Substitutions in a nanobody directed at a viral crossover junction endodeoxyribonuclease

A protein surface that mixes nonpolar side chains with charged groups and exposed backbone poses two problems at once. A binder has to cover the nonpolar parts closely, and it has to supply partners for the polar groups from which it displaces water. Here the surface belongs to the crossover junction endodeoxyribonuclease of Sulfolobus islandicus rod-shaped virus 1, and the binder is a nanobody (VHH).

Target sequence: MNIRQSGKYYEYKTLEILEKNGFKALRIPVSGTGKQALPDLIATKNNTIYPIEVKSTSKDVVTVRNFQIEKLFKFCEIFNFCECHPLVTVYYKKYKIVIVYELSQDVRTKEKIKFKYGINS

Starting nanobody: QVQLVETGGGLVQPGGSLRLSCAASGFSVSNFTMGWARQVPGKGLEWVSRINLIGTTQYQDSVKGRFTISRDNAKSTVYLQMNSLKPEDTAVYYCAKIYDPDGLGNSLWGQGTQVTVSS

Predicted complex (target, then binder):
């Protein structure tokens, strides 16, 4: 019953999609309630680690604050022996689709980052 | 060393089709969002299409239904199938490895391939 309404539901949905696309992935329990800055998910593929922040929205846009992004980059700092690429995934409820956004270093200087569904902005 | 090389451009009549290829080296195309942008004469660069790590595709409204982005991970190649071409599609087409969530920033670009649609 609660699966459709919780952030946990979208995390599991994202995991399922990642695994179908050749990633190995797992969810970090309690990441959203802990004092440590942990990603919602960790995925791996082709010698790369992907710490992931999962979002969902009923709109065509979601805004993410810097601290939600910075925690992913901080997580990557542990893994100096392989590539680590932070991601934000957004489940757009209106379209029932997950979009994956790769983060570059330059977003770390922004207070807010907007993730939009379309590419005609 | 990371490189993107576009091929498949050329001259085609309105209503025709072309398939662009983007050969990638130095990274796995399946690990990144890849895309196509175009430089229309007299205008700036505009995004055409993207395909992300999980295979989700996005298209500019003006090409939706006519263009299809795809990739072949084994060949390290990204494709743009362009059908029902119009004179307005005339441009230099660039392949990109996309980093920036807002459509700007540090994308890696290829050299481009010319597509000309004219009678």
């Amino acid at each position: 019953m609660n699966i459709r309404q919780s952030g946990k539901y979208y995390e599991y949905k994202t995991l399922e999609i990642l695994e179908k696309n050749g990633f190995k992935a797992l969810r970090i329990p309690v990441s959203g309630t802990g004092k440590q800055a942990l990603p919602d998910l960790i995925a791996t593929k082709n010698n790369t680690i992907y710490p992931i922040e999962v979002k969902s929205t009923s709109k065509d846009v979601v805004t993410v604050r810097n601290f939600q992004i910075e925690k992913l980059f901080k997580f990557c700092e542990i893994f100096n022996f392989c590539e680590c690429h932070p991601l934000v995934t957004v489940y757009y409820k209106k379209y029932k689709i997950v979009i994956v956004y790769e983060l570059s270093q330059d977003v770390r200087t922004k207070e807010k980052i907007k993730f939009k569904y379309g590419i005609n902005s | 060393q990371v490189q993107l090389v576009e091929t498949g451009g050329g001259l085609v009549q309105p209503g025709g089709s072309l398939r662009l290829s983007c050969a990638a080296s130095g990274f796995s195309v399946s690990n990144f969002t890849m895309g196509w942008a175009r430089q229309v004469p007299g205008k700036g660069l505009e995004w055409v299409s993207r395909i992300n790590l999980i295979g989700t595709t996005q298209y500019q409204d003006s090409v939706k239904g006519r263009f299809t982005i795809s990739r072949d991970n084994a060949k390290s190649t990204v494709y743009l199938q362009m059908n029902s071409l119009k004179p307005e599609d005339t441009a230099v087409y660039y392949c990109a490895k996309i980093y920036d969530p807002d459509g700007l920033g540090n994308s890696l670009w290829g050299q481009g391939t010319q597509v000309t649609v004219s009678s």

All structures and outcomes described here are computed predictions of the interface, not measurements. Numbering is sequential along each chain and follows no antibody scheme. Each variant is built from and compared with the working design, the best so far. Initially this is the starting nanobody, which has no reliable placement on the target.

Variant 1. I54Q, in the binder's CDR2 loop, is disfavored by the calculation. A branched hydrocarbon gives way to a polar amide, but neither design is placed reliably, so contacts cannot explain the decline. Ile54 stays.

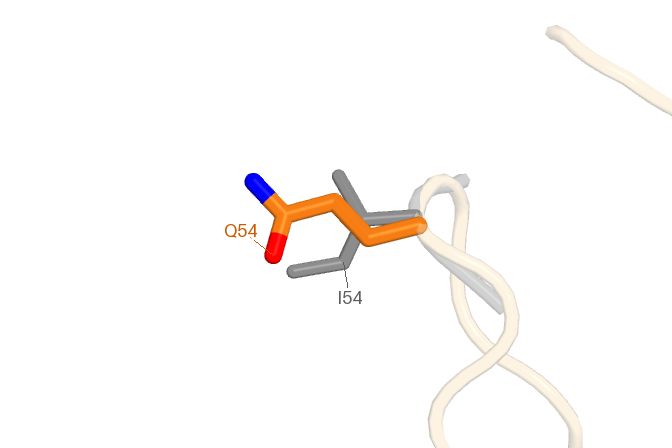
I54Q, with the old binder laid onto the new pose, the old side chain gray and the new one orange; target residues, blue in close-ups, are too distant to be drawn here. The close-ups each come from a single predicted structure, whose polar contacts are dashed; the description keeps to bonds found in a majority of the models.

Variant 2. L53R, also in CDR2, is predicted to impair binding. It puts a long, positively charged side chain in place of a nonpolar one. The binding geometry remains uncertain, and Leu53 is kept.

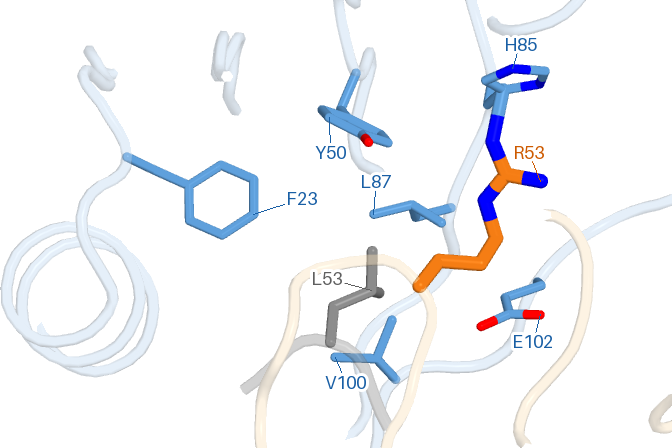
L53R with target residues Phe23, Tyr50, His85, Leu87, Val100 and Glu102.

Variant 3. With T33R, in CDR1, computed binding is about the same. The binder now takes a defined position, with Arg33 lying against target Tyr101 and its backbone hydrogen-bonding to target Glu102. These contacts bring no clear advantage, and the substitution is not retained.

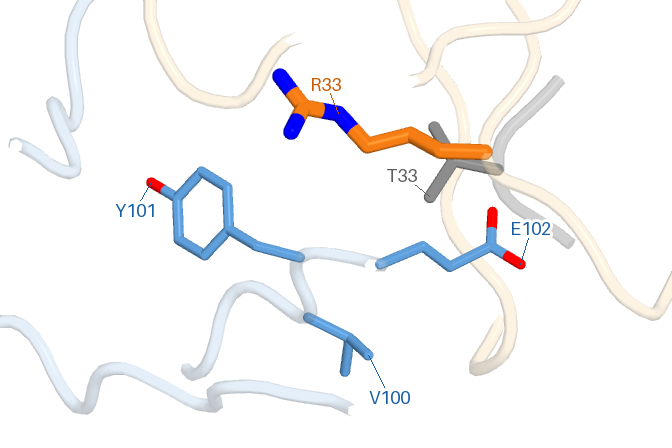
T33R with target residues Val100, Tyr101 and Glu102.

Variant 4. F32Y+I54V+Q58E leaves predicted binding essentially unchanged. The substitutions add a hydroxyl in CDR1 and, in CDR2, shorten one side chain and make another acidic. No dependable contacts are available for comparison, and the starting nanobody remains the working design.

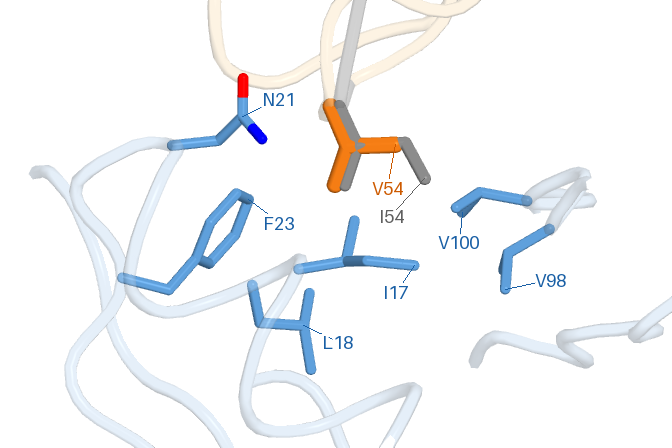
I54V with target residues Ile17, Leu18, Asn21, Phe23, Val98 and Val100.

Variant 5. D100F, in CDR3, is strongly favored by the calculation. Where Asp100 had no assignable contacts, Phe100 settles among target Tyr101, Val107, Ile113 and Phe115, and its main chain hydrogen-bonds to that of target Glu102 and Ser104. A carboxylate is costly to bury among such nonpolar side chains, whereas a phenyl ring probably fills the space and steadies the backbone pairing. This variant becomes the working design.

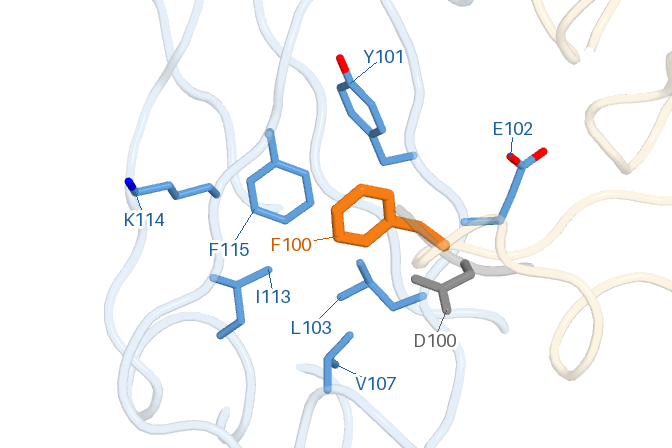
D100F with target residues including Tyr101, Glu102, Val107, Ile113 and Phe115.

Variant 6. With N52A, in CDR2, the modelled interface deteriorates. Asn52 rests against target Val100, which alanine scarcely reaches. Binder Leu53 also loses that contact, and binder Asn31 loses hydrogen bonds to target Asn46 and Tyr50. New contacts from binder Glu46, Trp47 and Arg50 to the target's C-terminal tail apparently do not compensate. Asn52 stays.

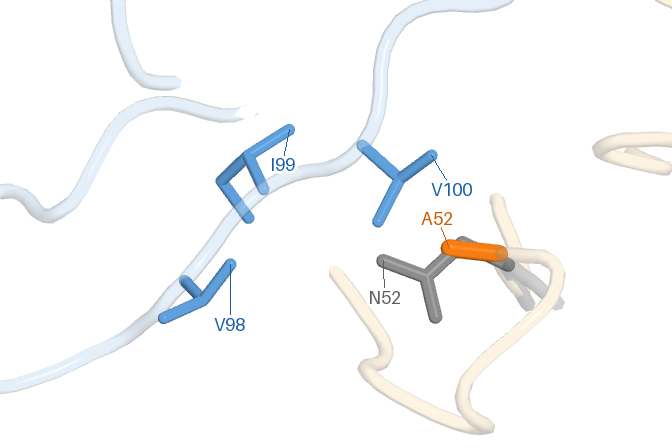
N52A with target residues Val98, Ile99 and Val100.

Variant 7. I54V+Q58E+P101G, spanning CDR2 and CDR3, is predicted to improve binding. Val54 keeps the isoleucine's contacts with target Ile17 and Asn21, but trades Val98 and Val100 on a target strand for Leu18 on the helix. Glu58 lies against target Ile99 and Ile119, as glutamine did. Gly101 only grazes the target, whereas proline rested on its Val107. Elsewhere, binder Phe32 reaches target Glu102, and binder Arg50 gains hydrogen bonds to the backbone of target Gly118 and Ile119. Glycine's flexibility may let the binder settle differently, but the individual contributions are not separated. All three substitutions are carried forward.

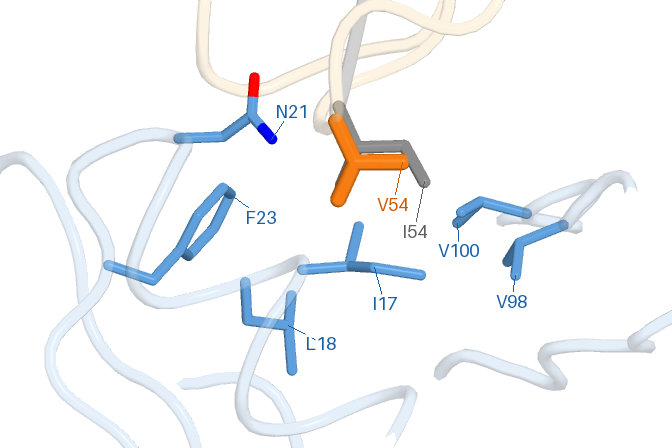
I54V with target residues Ile17, Leu18, Asn21, Phe23, Val98 and Val100.

Variant 8. With F32Y+E58F+F100L, one substitution in each CDR, computed binding goes down sharply. The binder can no longer be placed reliably. Previously, its Phe32 met target His85 and Glu102, its Glu58 met target Ile99 and Ile119, and its Phe100 occupied the nonpolar cluster. This variant alone cannot show which change matters most, and none is kept.

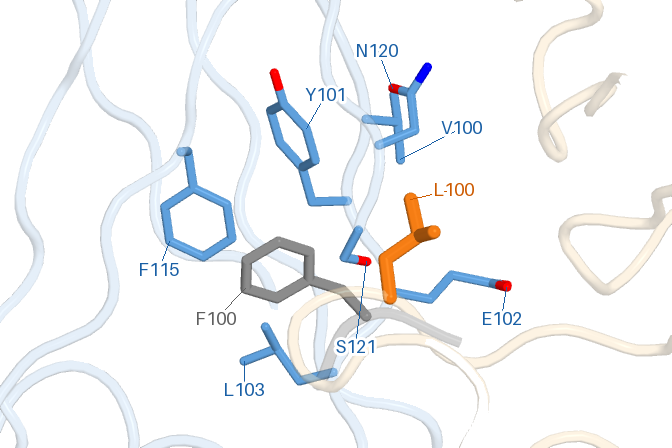
F100L with target residues including Val100, Tyr101, Glu102, Leu103 and Phe115.

Variant 9. F100L alone is strongly disfavored by the calculation. Leucine preserves the backbone hydrogen bonds and still touches target Phe115, but loses target Tyr101 and Ile113. Binder Phe32 and Arg50 give up the contacts gained in variant 7, although binder Tyr99 picks up target His85 and Leu103. Nonpolar character thus seems insufficient without the ring's size and flat shape. This substitution could by itself account for the decline in variant 8. Phe100 stays.

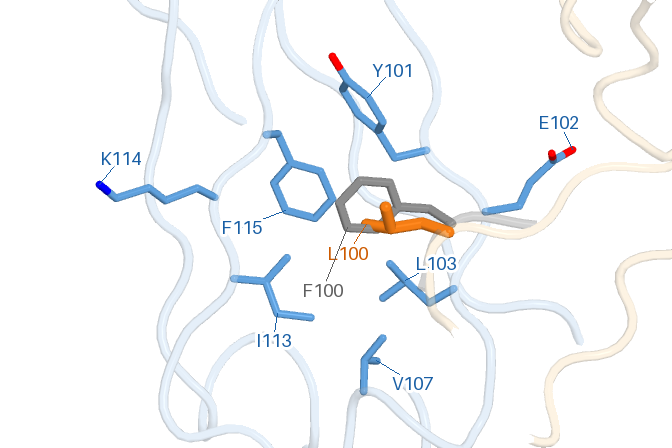
F100L with target residues including Tyr101, Val107, Ile113 and Phe115.

Variant 10. N31D+R50W+V54Q, in CDR1 and CDR2, is predicted to impair binding greatly. In the working design, Asn31 hydrogen-bonds to target Lys45, Asn46, Thr48 and Tyr50, binder Arg50 bonds to the tail backbone, and binder Val54 lies on the helix. The variant has no trustworthy placement. Aspartate lacks the amide's donor group, tryptophan cannot reproduce arginine's array of donors, and glutamine brings polarity to a largely nonpolar patch. Any of these could contribute, and all are discarded.

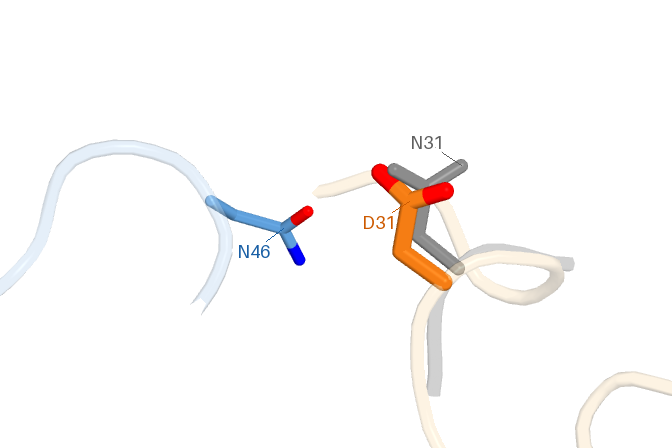
N31D, with the old binder laid onto the new pose, beside target Asn46.

Variant 11. With N52D, computed binding goes up. Aspartate stays against target Val100 and hydrogen-bonds to its backbone, whereas asparagine bonded to the backbone of target Val98. Binder Glu58 gains a bond to the backbone of target Gly118, while binder Asn31 loses one to target Thr48 and binder Phe100 loses one to target Ser104. Taken with N52A, this suggests that the position needs enough length to reach the strand and benefits from a strong acceptor for a backbone NH. Asp52 joins the working design.

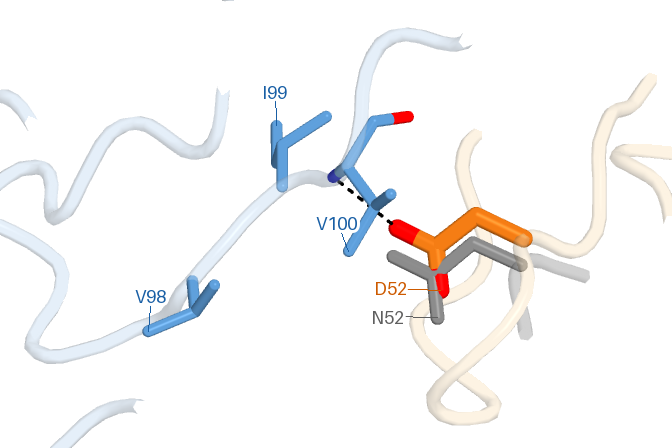
N52D with target residues Val98, Ile99 and Val100.

Variant 12. Y59E, in CDR2, makes no appreciable difference to the calculation. Either side chain only brushes target Ile119, which may explain the tolerance. Binder Trp47, Arg50 and Glu58 add contacts with the tail, and Glu58 leaves target Ile99, without clear net benefit. Tyr59 is kept.

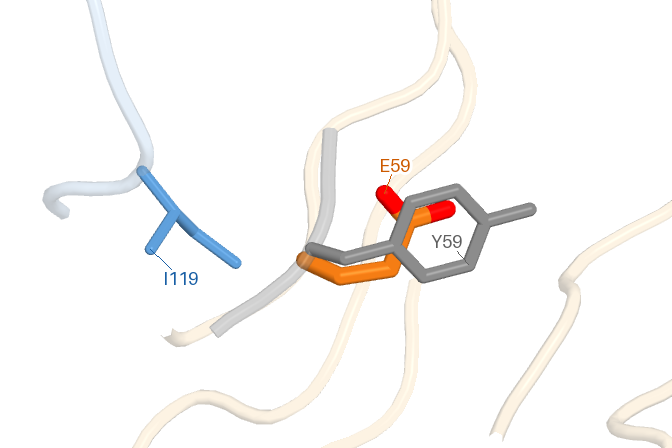
Y59E with target Ile119.

Variant 13. With F32H, in CDR1, the modelled interface improves. Histidine lies against target His85 and Glu102, as phenylalanine did, and adds a hydrogen bond to that glutamate. A ring carrying an NH donor plausibly suits this acidic neighbor better than a hydrocarbon ring. His32 is carried forward.

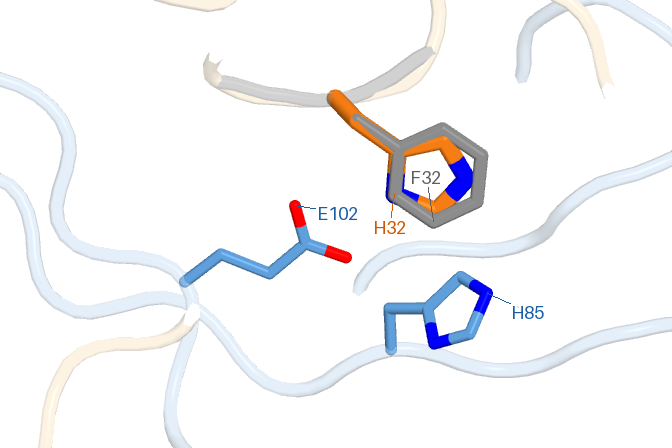
F32H with target residues His85 and Glu102.

Variant 14. S30Y+R50W+V54T, in CDR1 and CDR2, is heavily disfavored by the calculation. Tyr30 loses serine's hydrogen bond to target Asn46. Trp50 still lies on target Ile119 but lacks arginine's bonds to the tail backbone. Thr54 touches only target Asn21, giving up the backbone bond to it and the contacts with target Ile17, Leu18 and Val100. Hydrogen bonds around binder Asn31 also rearrange. The loss cannot be assigned to one substitution, and none is retained.

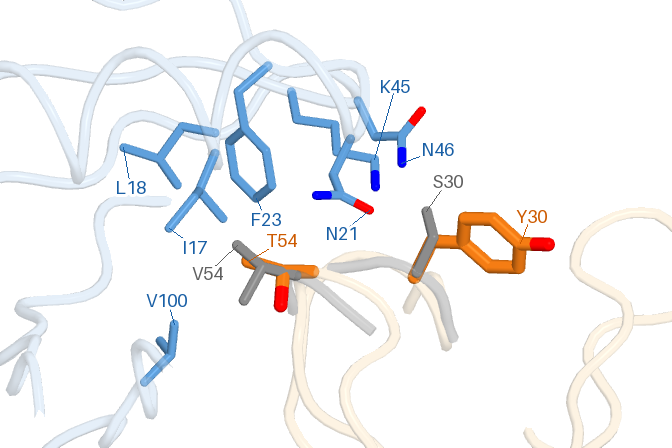
V54T and S30Y with target residues including Ile17, Leu18, Asn21, Lys45, Asn46 and Val100.

The best design overall is variant 13, which carries F32H+N52D+I54V+Q58E+D100F+P101G and is predicted to bind far better than the starting nanobody, through a confidently modelled interface.

Final sequence: QVQLVETGGGLVQPGGSLRLSCAASGFSVSNHTMGWARQVPGKGLEWVSRIDLVGTTEYQDSVKGRFTISRDNAKSTVYLQMNSLKPEDTAVYYCAKIYFGDGLGNSLWGQGTQVTVSS

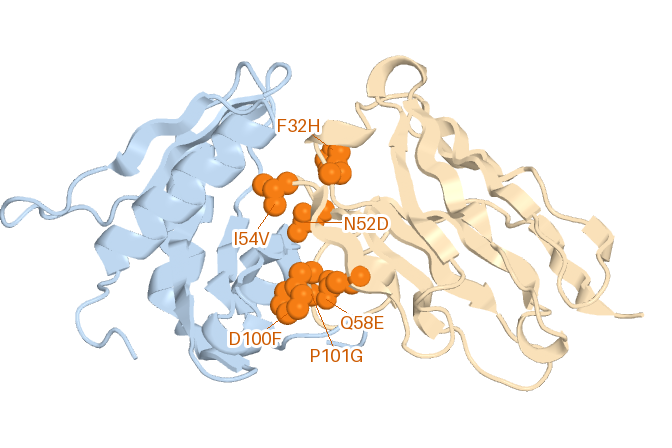
The whole final complex, with the target pale blue, the binder pale orange and side chains that differ from the start as orange spheres.

The predictions favor, above all, phenylalanine at binder position 100, with its ring against target Tyr101, Ile113 and Phe115 and its backbone paired with target Glu102 and Ser104. Single substitutions also support aspartate at 52, facing the backbone of target Val100, and a hydrogen-bonding ring, histidine, at 32 beside target Glu102.

The favored model also places nonpolar Leu53 and Val54 over the patch around target Ile17, Leu18, Phe23 and Val100. On either side, small polar Ser30 and Asn31 engage the target's Asn46 region, and binder Arg50 and Glu58 bond to the tail backbone. Support for these positions, and for Gly101, is less direct, coming from combined substitutions or uncertain placements. The calculation disfavors aspartate or leucine at 100, alanine at 52, arginine at 53 and glutamine at 54. Tryptophan at 50 also warrants caution, since both variants containing it fall sharply in predicted binding, although it is never tested alone.